# Fitting a minibinder to a thiol-disulfide isomerase

This site on a Bacteroidota thiol-disulfide isomerase poses a problem of mixed chemistry: aromatic rings and exposed loop backbone lie among acidic and basic side chains. A binder must cover the nonpolar surface while compensating polar groups for the water they lose.

Target sequence: MKLLFIALFGLFATSLNWMGDFSQAQELAKANHKQILINFSGSDWCGPCIRLRKEILESENFEGYASNNLLLVRADFPRQQKNQLSKAQVKLNEALAERYNKEGKFPYTVLVDENGKVLKAWDGFPDESPEAFVAEIDRLKK

The starting minibinder has 76 residues: SFDNPEEFLRNVPRYFRRRLRREYRRARGGDERPFRQMARRYVRQQLKRNGYDPRRPATRRRERRLTRALVRLVKQ

All structures and outcomes here are predictions from a model, untested by experiment. Each round alters the reference, meaning the best design so far, and is judged against it. Substitutions always belong to the binder, and target residues are labelled as such.

## Round 1: N11->S/Y42->F

Q: What follows from shortening N11 in helix 1 and removing the hydroxyl of Y42 in helix 3?

A: N11->S/Y42->F is predicted to be deleterious. In the reference, N11 rests against target W45 and hydrogen-bonds to target R79, while Y42 covers target G104. Serine may be too short to replace asparagine, but the variant cannot be placed reliably, and either substitution could be responsible.

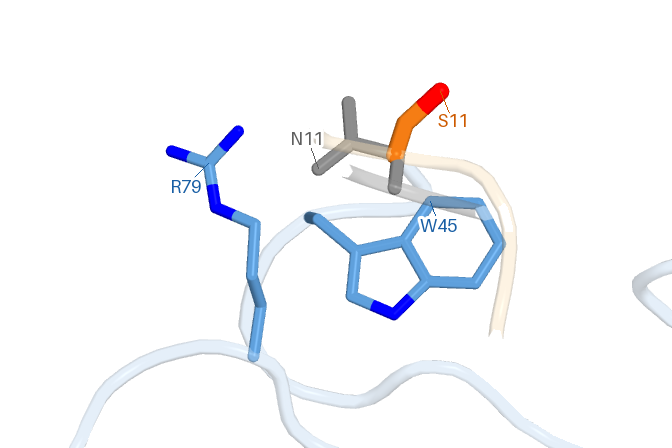
N11->S beside target W45 and R79, with the old side chain gray, the new one orange and target residues blue. Each close-up shows one of several predicted models, with close polar atoms joined by dashes; only those that persist from model to model count as bonds in the text.

## Round 2: R17->L

Q: How does the design respond to leucine in place of R17 in helix 2?

A: R17->L underperforms badly in silico. R17 has no persistent partner on the target, yet the variant lacks a well-defined binding mode. The contacts do not explain this result.

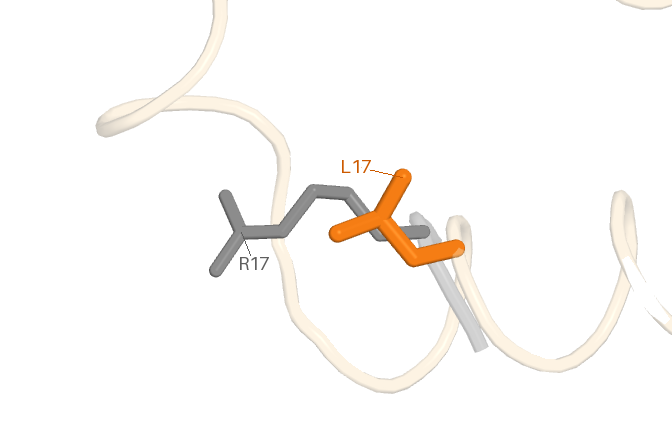
R17->L, with no target residue near enough to be drawn.

## Round 3: F16->V/Q45->S

Q: What happens with smaller side chains at F16 in helix 2 and Q45 in helix 3?

A: F16->V/Q45->S is predicted to be damaging. F16 lies over target E103 and G104, while Q45 hydrogen-bonds to the backbone of target G104 and leans on target K105. The variant's placement is uncertain. Reduced coverage of this target loop is a plausible cause, though the two effects cannot be separated.

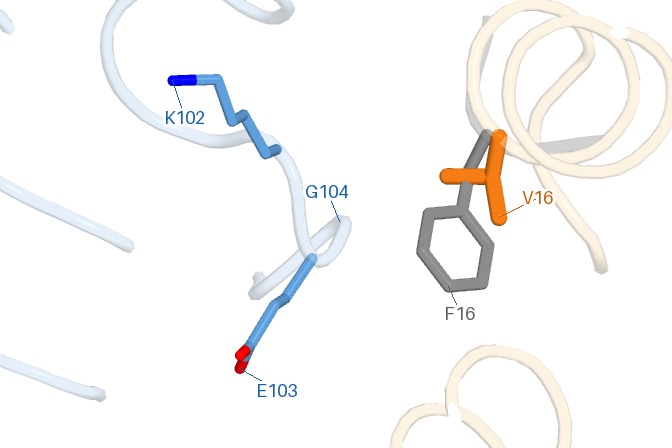
F16->V with target K102, E103 and G104.

## Round 4: R10->V

Q: What is the effect of valine at R10 in helix 1?

A: R10->V underperforms in silico. Both arginine and valine sit against target R79, so the contacts offer no clear reason. Valine's branching near the backbone generally suits helices poorly, which may contribute.

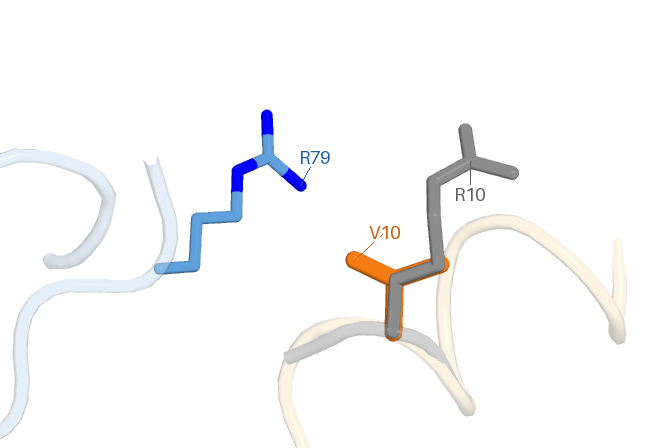
R10->V next to target R79.

## Round 5: R10->K/Y15->H

Q: How do lysine at R10 and histidine at Y15, in helix 2, fare together?

A: R10->K/Y15->H is predicted to be strongly deleterious. Y15 nestles among target F77, E94, A97 and F106 and hydrogen-bonds to both the backbone and side chain of target N101. No dependable complex emerges for the variant. Histidine's smaller, more polar ring probably fills this space less well, although the lysine may also matter.

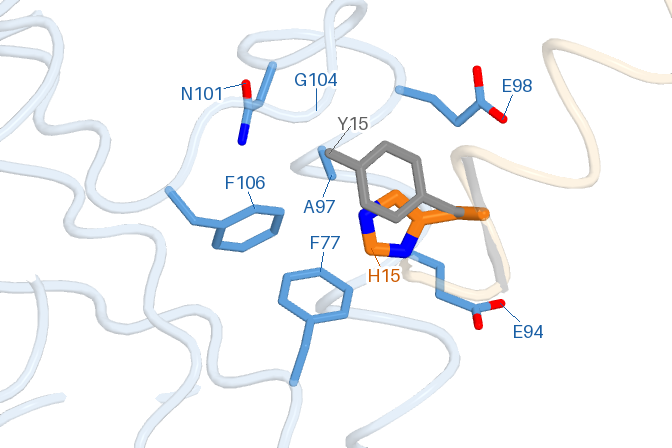
Y15->H overlaid on the earlier design's pose, with target F77, E94, A97, E98, N101, G104 and F106.

## Round 6: M38->K

Q: What does a positive charge do in place of M38 in helix 3?

A: M38->K is predicted to be beneficial, and this variant replaces the starting design as the reference. Methionine only grazes target E103, whereas lysine forms a salt bridge with it. Binder P13, in a loop, also gains contact with target F77. Fuller engagement of the glutamate and closer seating of the proline may both help.

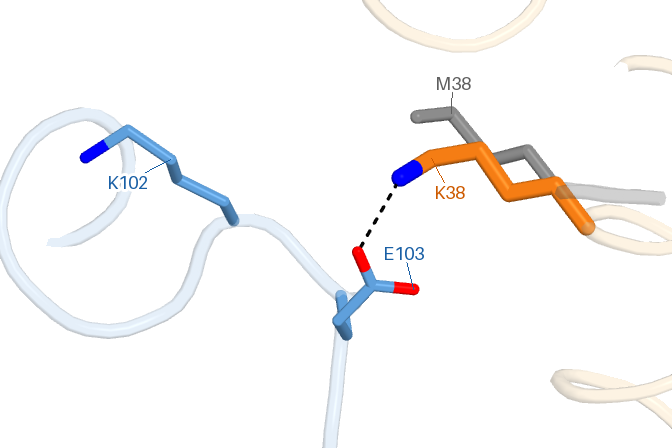
M38->K with target K102 and E103.

## Round 7: R14->L/R18->M

Q: What if R14 and R18 in helix 2 both become nonpolar?

A: R14->L/R18->M is predicted to be severely damaging. R18 forms a salt bridge with target E94. R14, which does likewise in the starting design, only brushes it in this reference. The variant has no reliable docking arrangement, perhaps because it loses positive charge facing an acidic helix.

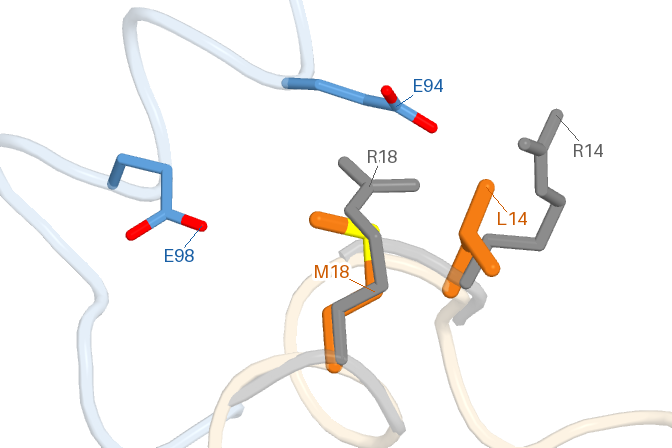
R14->L/R18->M superimposed on the earlier design's pose, with target E94 and E98.

## Round 8: S1->D/Y15->F

Q: What comes of an acidic first residue combined with phenylalanine at Y15?

A: In silico, S1->D/Y15->F underperforms by a wide margin. S1 makes no lasting target contact, and the variant's orientation is unresolved. Phenylalanine keeps the ring of Y15 but has no hydroxyl to offer target N101. This suggests that the hydrogen bonding matters, though an effect of the aspartate cannot be excluded.

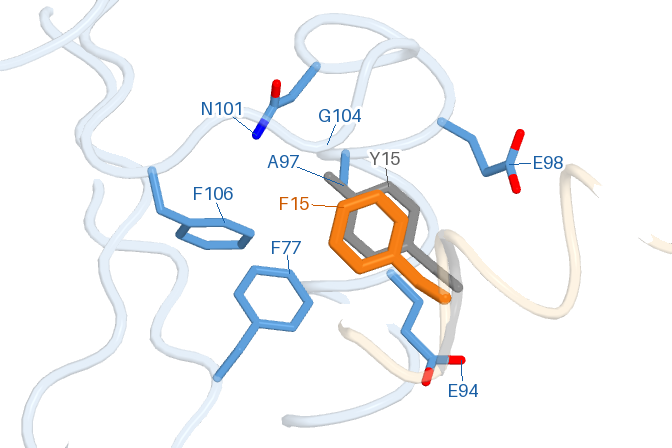
Y15->F among target F77, E94, A97, E98, N101, G104 and F106.

## Round 9: R10->S/N11->Q

Q: How does the design fare with a shorter side chain at R10 and a longer amide at N11?

A: R10->S/N11->Q is predicted to be deleterious. Serine removes a positive charge that now lies near target R79, but scarcely reaches that residue. N11 fits against target W45 and R79 and hydrogen-bonds to the latter, while glutamine merely skims both. Binder P13 also loses target F77. The looser fit seems to outweigh any relief from repulsion.

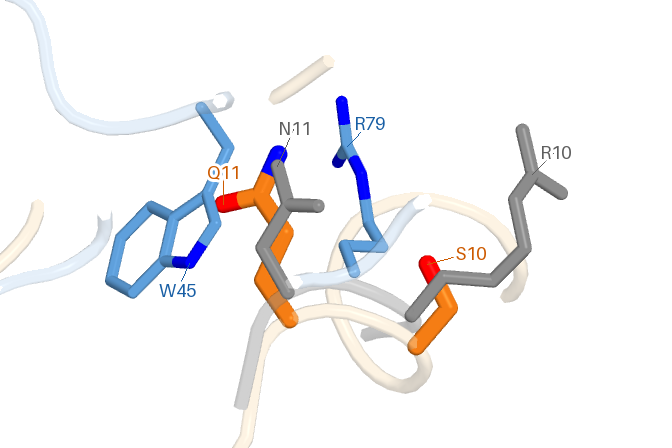
R10->S/N11->Q with target W45 and R79.

## Round 10: R14->Q

Q: What happens when R14 alone becomes polar but uncharged?

A: R14->Q is predicted to be highly damaging. R14 has only marginal contact with target E94, yet the variant cannot be positioned with confidence. Direct contact hardly explains so large an effect; longer-range attraction to the acidic surface is one possibility.

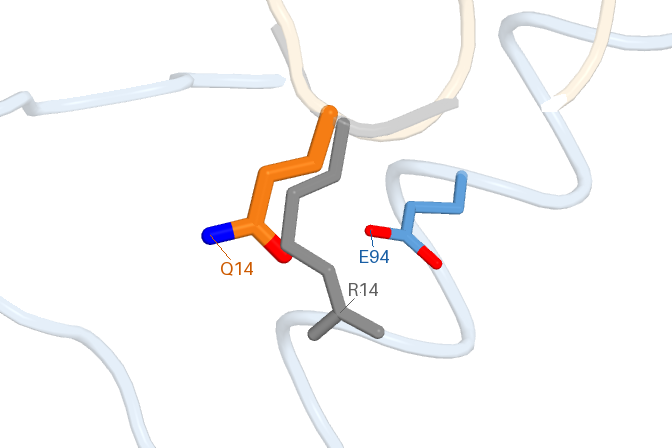
R14->Q beside target E94.

## Round 11: Q45->S/R56->D

Q: What results from pairing serine at Q45 with a charge reversal at loop residue R56?

A: Q45->S/R56->D outperforms the reference in silico, and both substitutions are carried forward. By this stage Q45 no longer holds its starting contacts, and neither position engages the target consistently before or after the change. The gain is unexplained by the interface and cannot be assigned to either substitution.

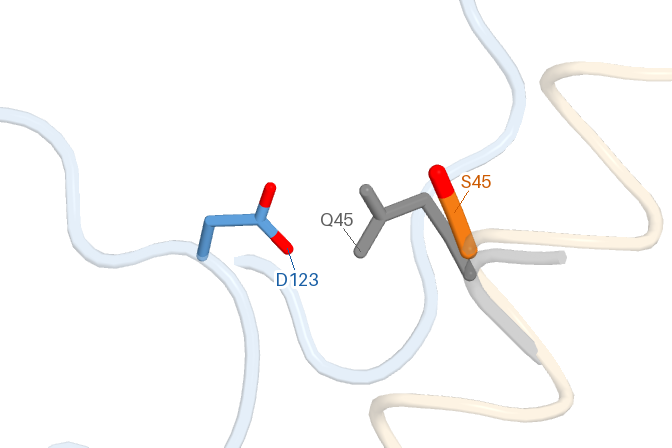
Q45->S with target D123.

## Round 12: Y15->Q/R49->K

Q: What is the effect of glutamine at Y15 together with lysine at R49 in helix 3?

A: Y15->Q/R49->K is predicted to be markedly deleterious. R49 lies along target K105 and G124 and forms a salt bridge with target D123. Lysine preserves that charge, whereas glutamine discards the ring that Y15 sets against target F77 and F106. The missing ring is a likely cause, but the substitutions come together and the variant yields no trustworthy complex.

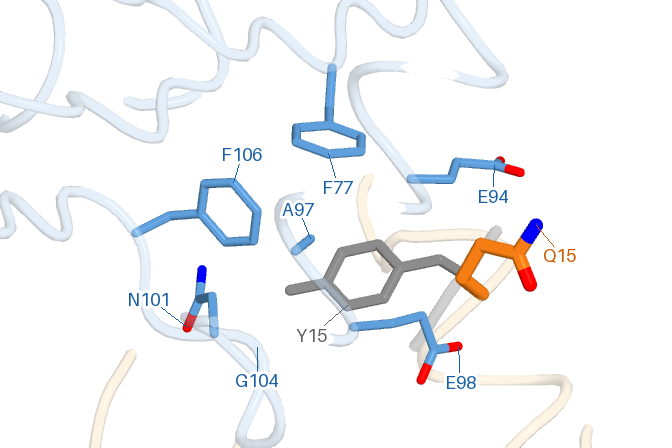
Y15->Q laid onto the earlier design's pose, with target F77, E94, A97, E98, N101, G104 and F106.

## Round 13: R17->L/R49->N

Q: How does leucine at R17 behave alongside asparagine at R49?

A: R17->L/R49->N is predicted to be strongly advantageous, and the pair enters the reference. N49 gives up arginine's salt bridge to target D123 and its contact with target K105. It instead hydrogen-bonds to target D123 and the backbone of target F106, while staying against target G124. A short amide that both donates and accepts hydrogen bonds may suit this spot better.

Position 17 still has no regular target partner. Its poor showing in round 2 hints that N49 drives the gain, but the reference has since changed and R49->N is not tried alone.

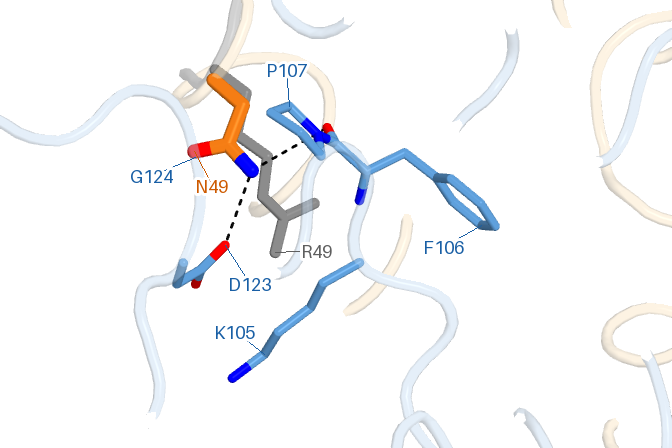
R49->N with target K105, F106, P107, D123 and G124.

## Round 14: R14->H/Y15->V

Q: What do histidine at R14 and valine at Y15 do to the design?

A: R14->H/Y15->V greatly underperforms in silico. R14 lightly touches target V90 and E94, and histidine keeps only the latter. Valine meets target E94 and E98 but loses tyrosine's contacts with target F77, A97 and F106 and its hydrogen bonds to target N101. Binder P13 also leaves target F77, and binder R19 comes near the like charge of target K102. Vacating the tyrosine's niche probably matters, though histidine may add to the cost.

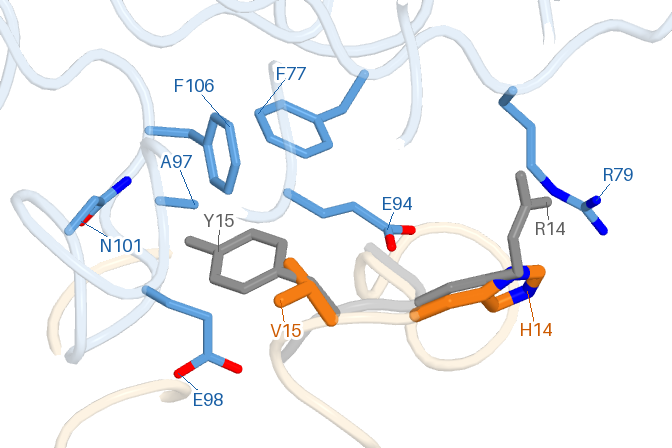
R14->H/Y15->V with target F77, R79, E94, A97, E98, N101 and F106.

## Round 15: N49->D

Q: What changes when the amide of N49 becomes a similarly sized carboxylate?

A: N49->D is predicted to be very damaging. The hydrogen bonds to target F106 and D123 disappear, as does the contact with target G124, and binder P13 loses target F77. Charged aspartate has no side-chain hydrogen to donate and sits near the negative target D123, so lost bonding and repulsion probably act together.

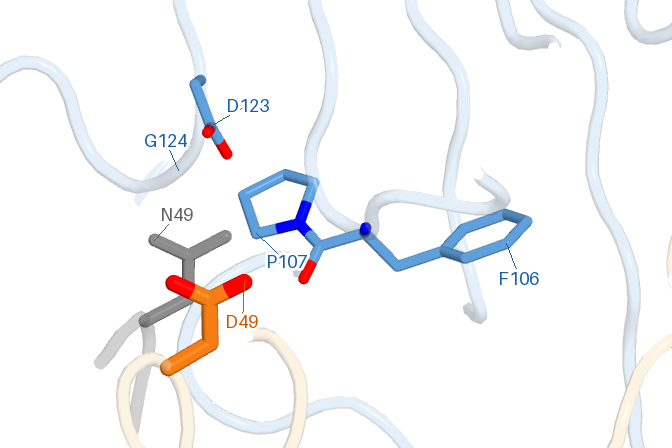
N49->D with target F106, P107, D123 and G124.

## Round 16: K38->L

Q: How does leucine compare with lysine at position 38?

A: K38->L is predicted to be neutral, and the reference keeps lysine. K38 forms a salt bridge with target E103 and hydrogen-bonds to the backbone of target K102, whereas leucine simply rests on that glutamate. Meanwhile, target E98 trades its salt bridges with binder R19 and R22 for one with binder R18. Taken with round 6, this suggests that firm contact at position 38 matters more than charge itself.

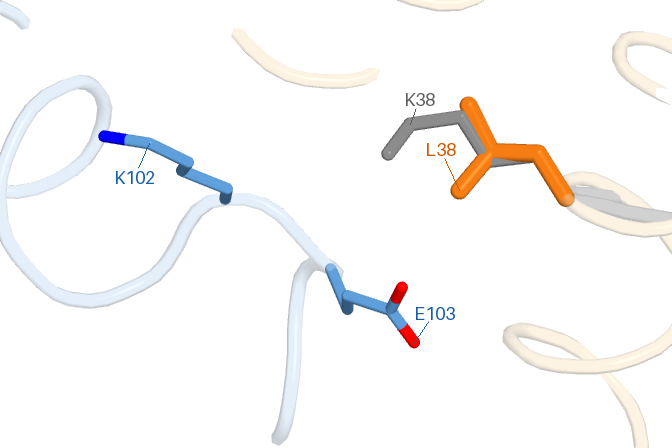
K38->L beside target K102 and E103.

## The design with R17->L/M38->K/Q45->S/R49->N/R56->D

The best design is the reference from round 13, which includes the substitutions of rounds 6 and 11. It far outperforms the start in silico, and its interface is modelled with confidence.

Final sequence: SFDNPEEFLRNVPRYFLRRLRREYRRARGGDERPFRQKARRYVRSQLKNNGYDPRDPATRRRERRLTRALVRLVKQ

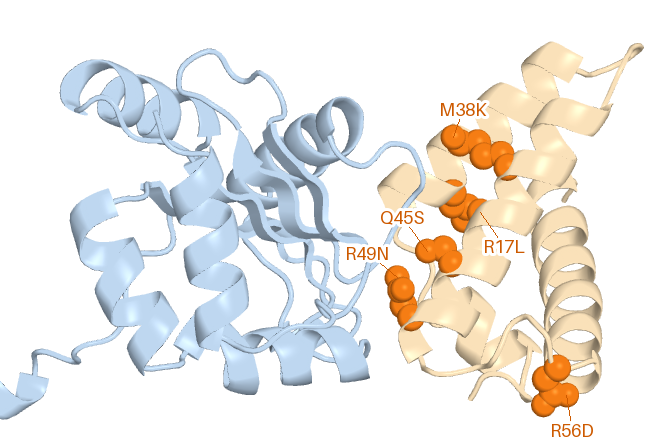
The whole final complex, with the target pale blue, the binder pale orange and side chains that differ from the start as orange spheres.

## What this target wants from a binder

The predictions favor tyrosine at binder position 15, combining ring contact with target F77 and F106 with hydrogen bonds to target N101. Every variant lacking it fares far worse, although each carries a second substitution. Binder P13 meets the same aromatic residues, N11 rests on target W45, and binder F16 and Y42 cover the loop around target G104.

Around this core, the predictions favor positive side chains: binder R18, R19 and R22 face target E94 and E98, while binder K38 and R41 pair with target E103. Leucine is predicted to be tolerated at position 38, whereas arginine is preferred at 14 despite its light contact. At position 49, the favored choice is asparagine, a neutral amide linking target D123 and the backbone of target F106.

The predictions argue against replacing binder Y15, neutralizing R14, disturbing the R10 and N11 pair, or placing a carboxylate at position 49 beside target D123.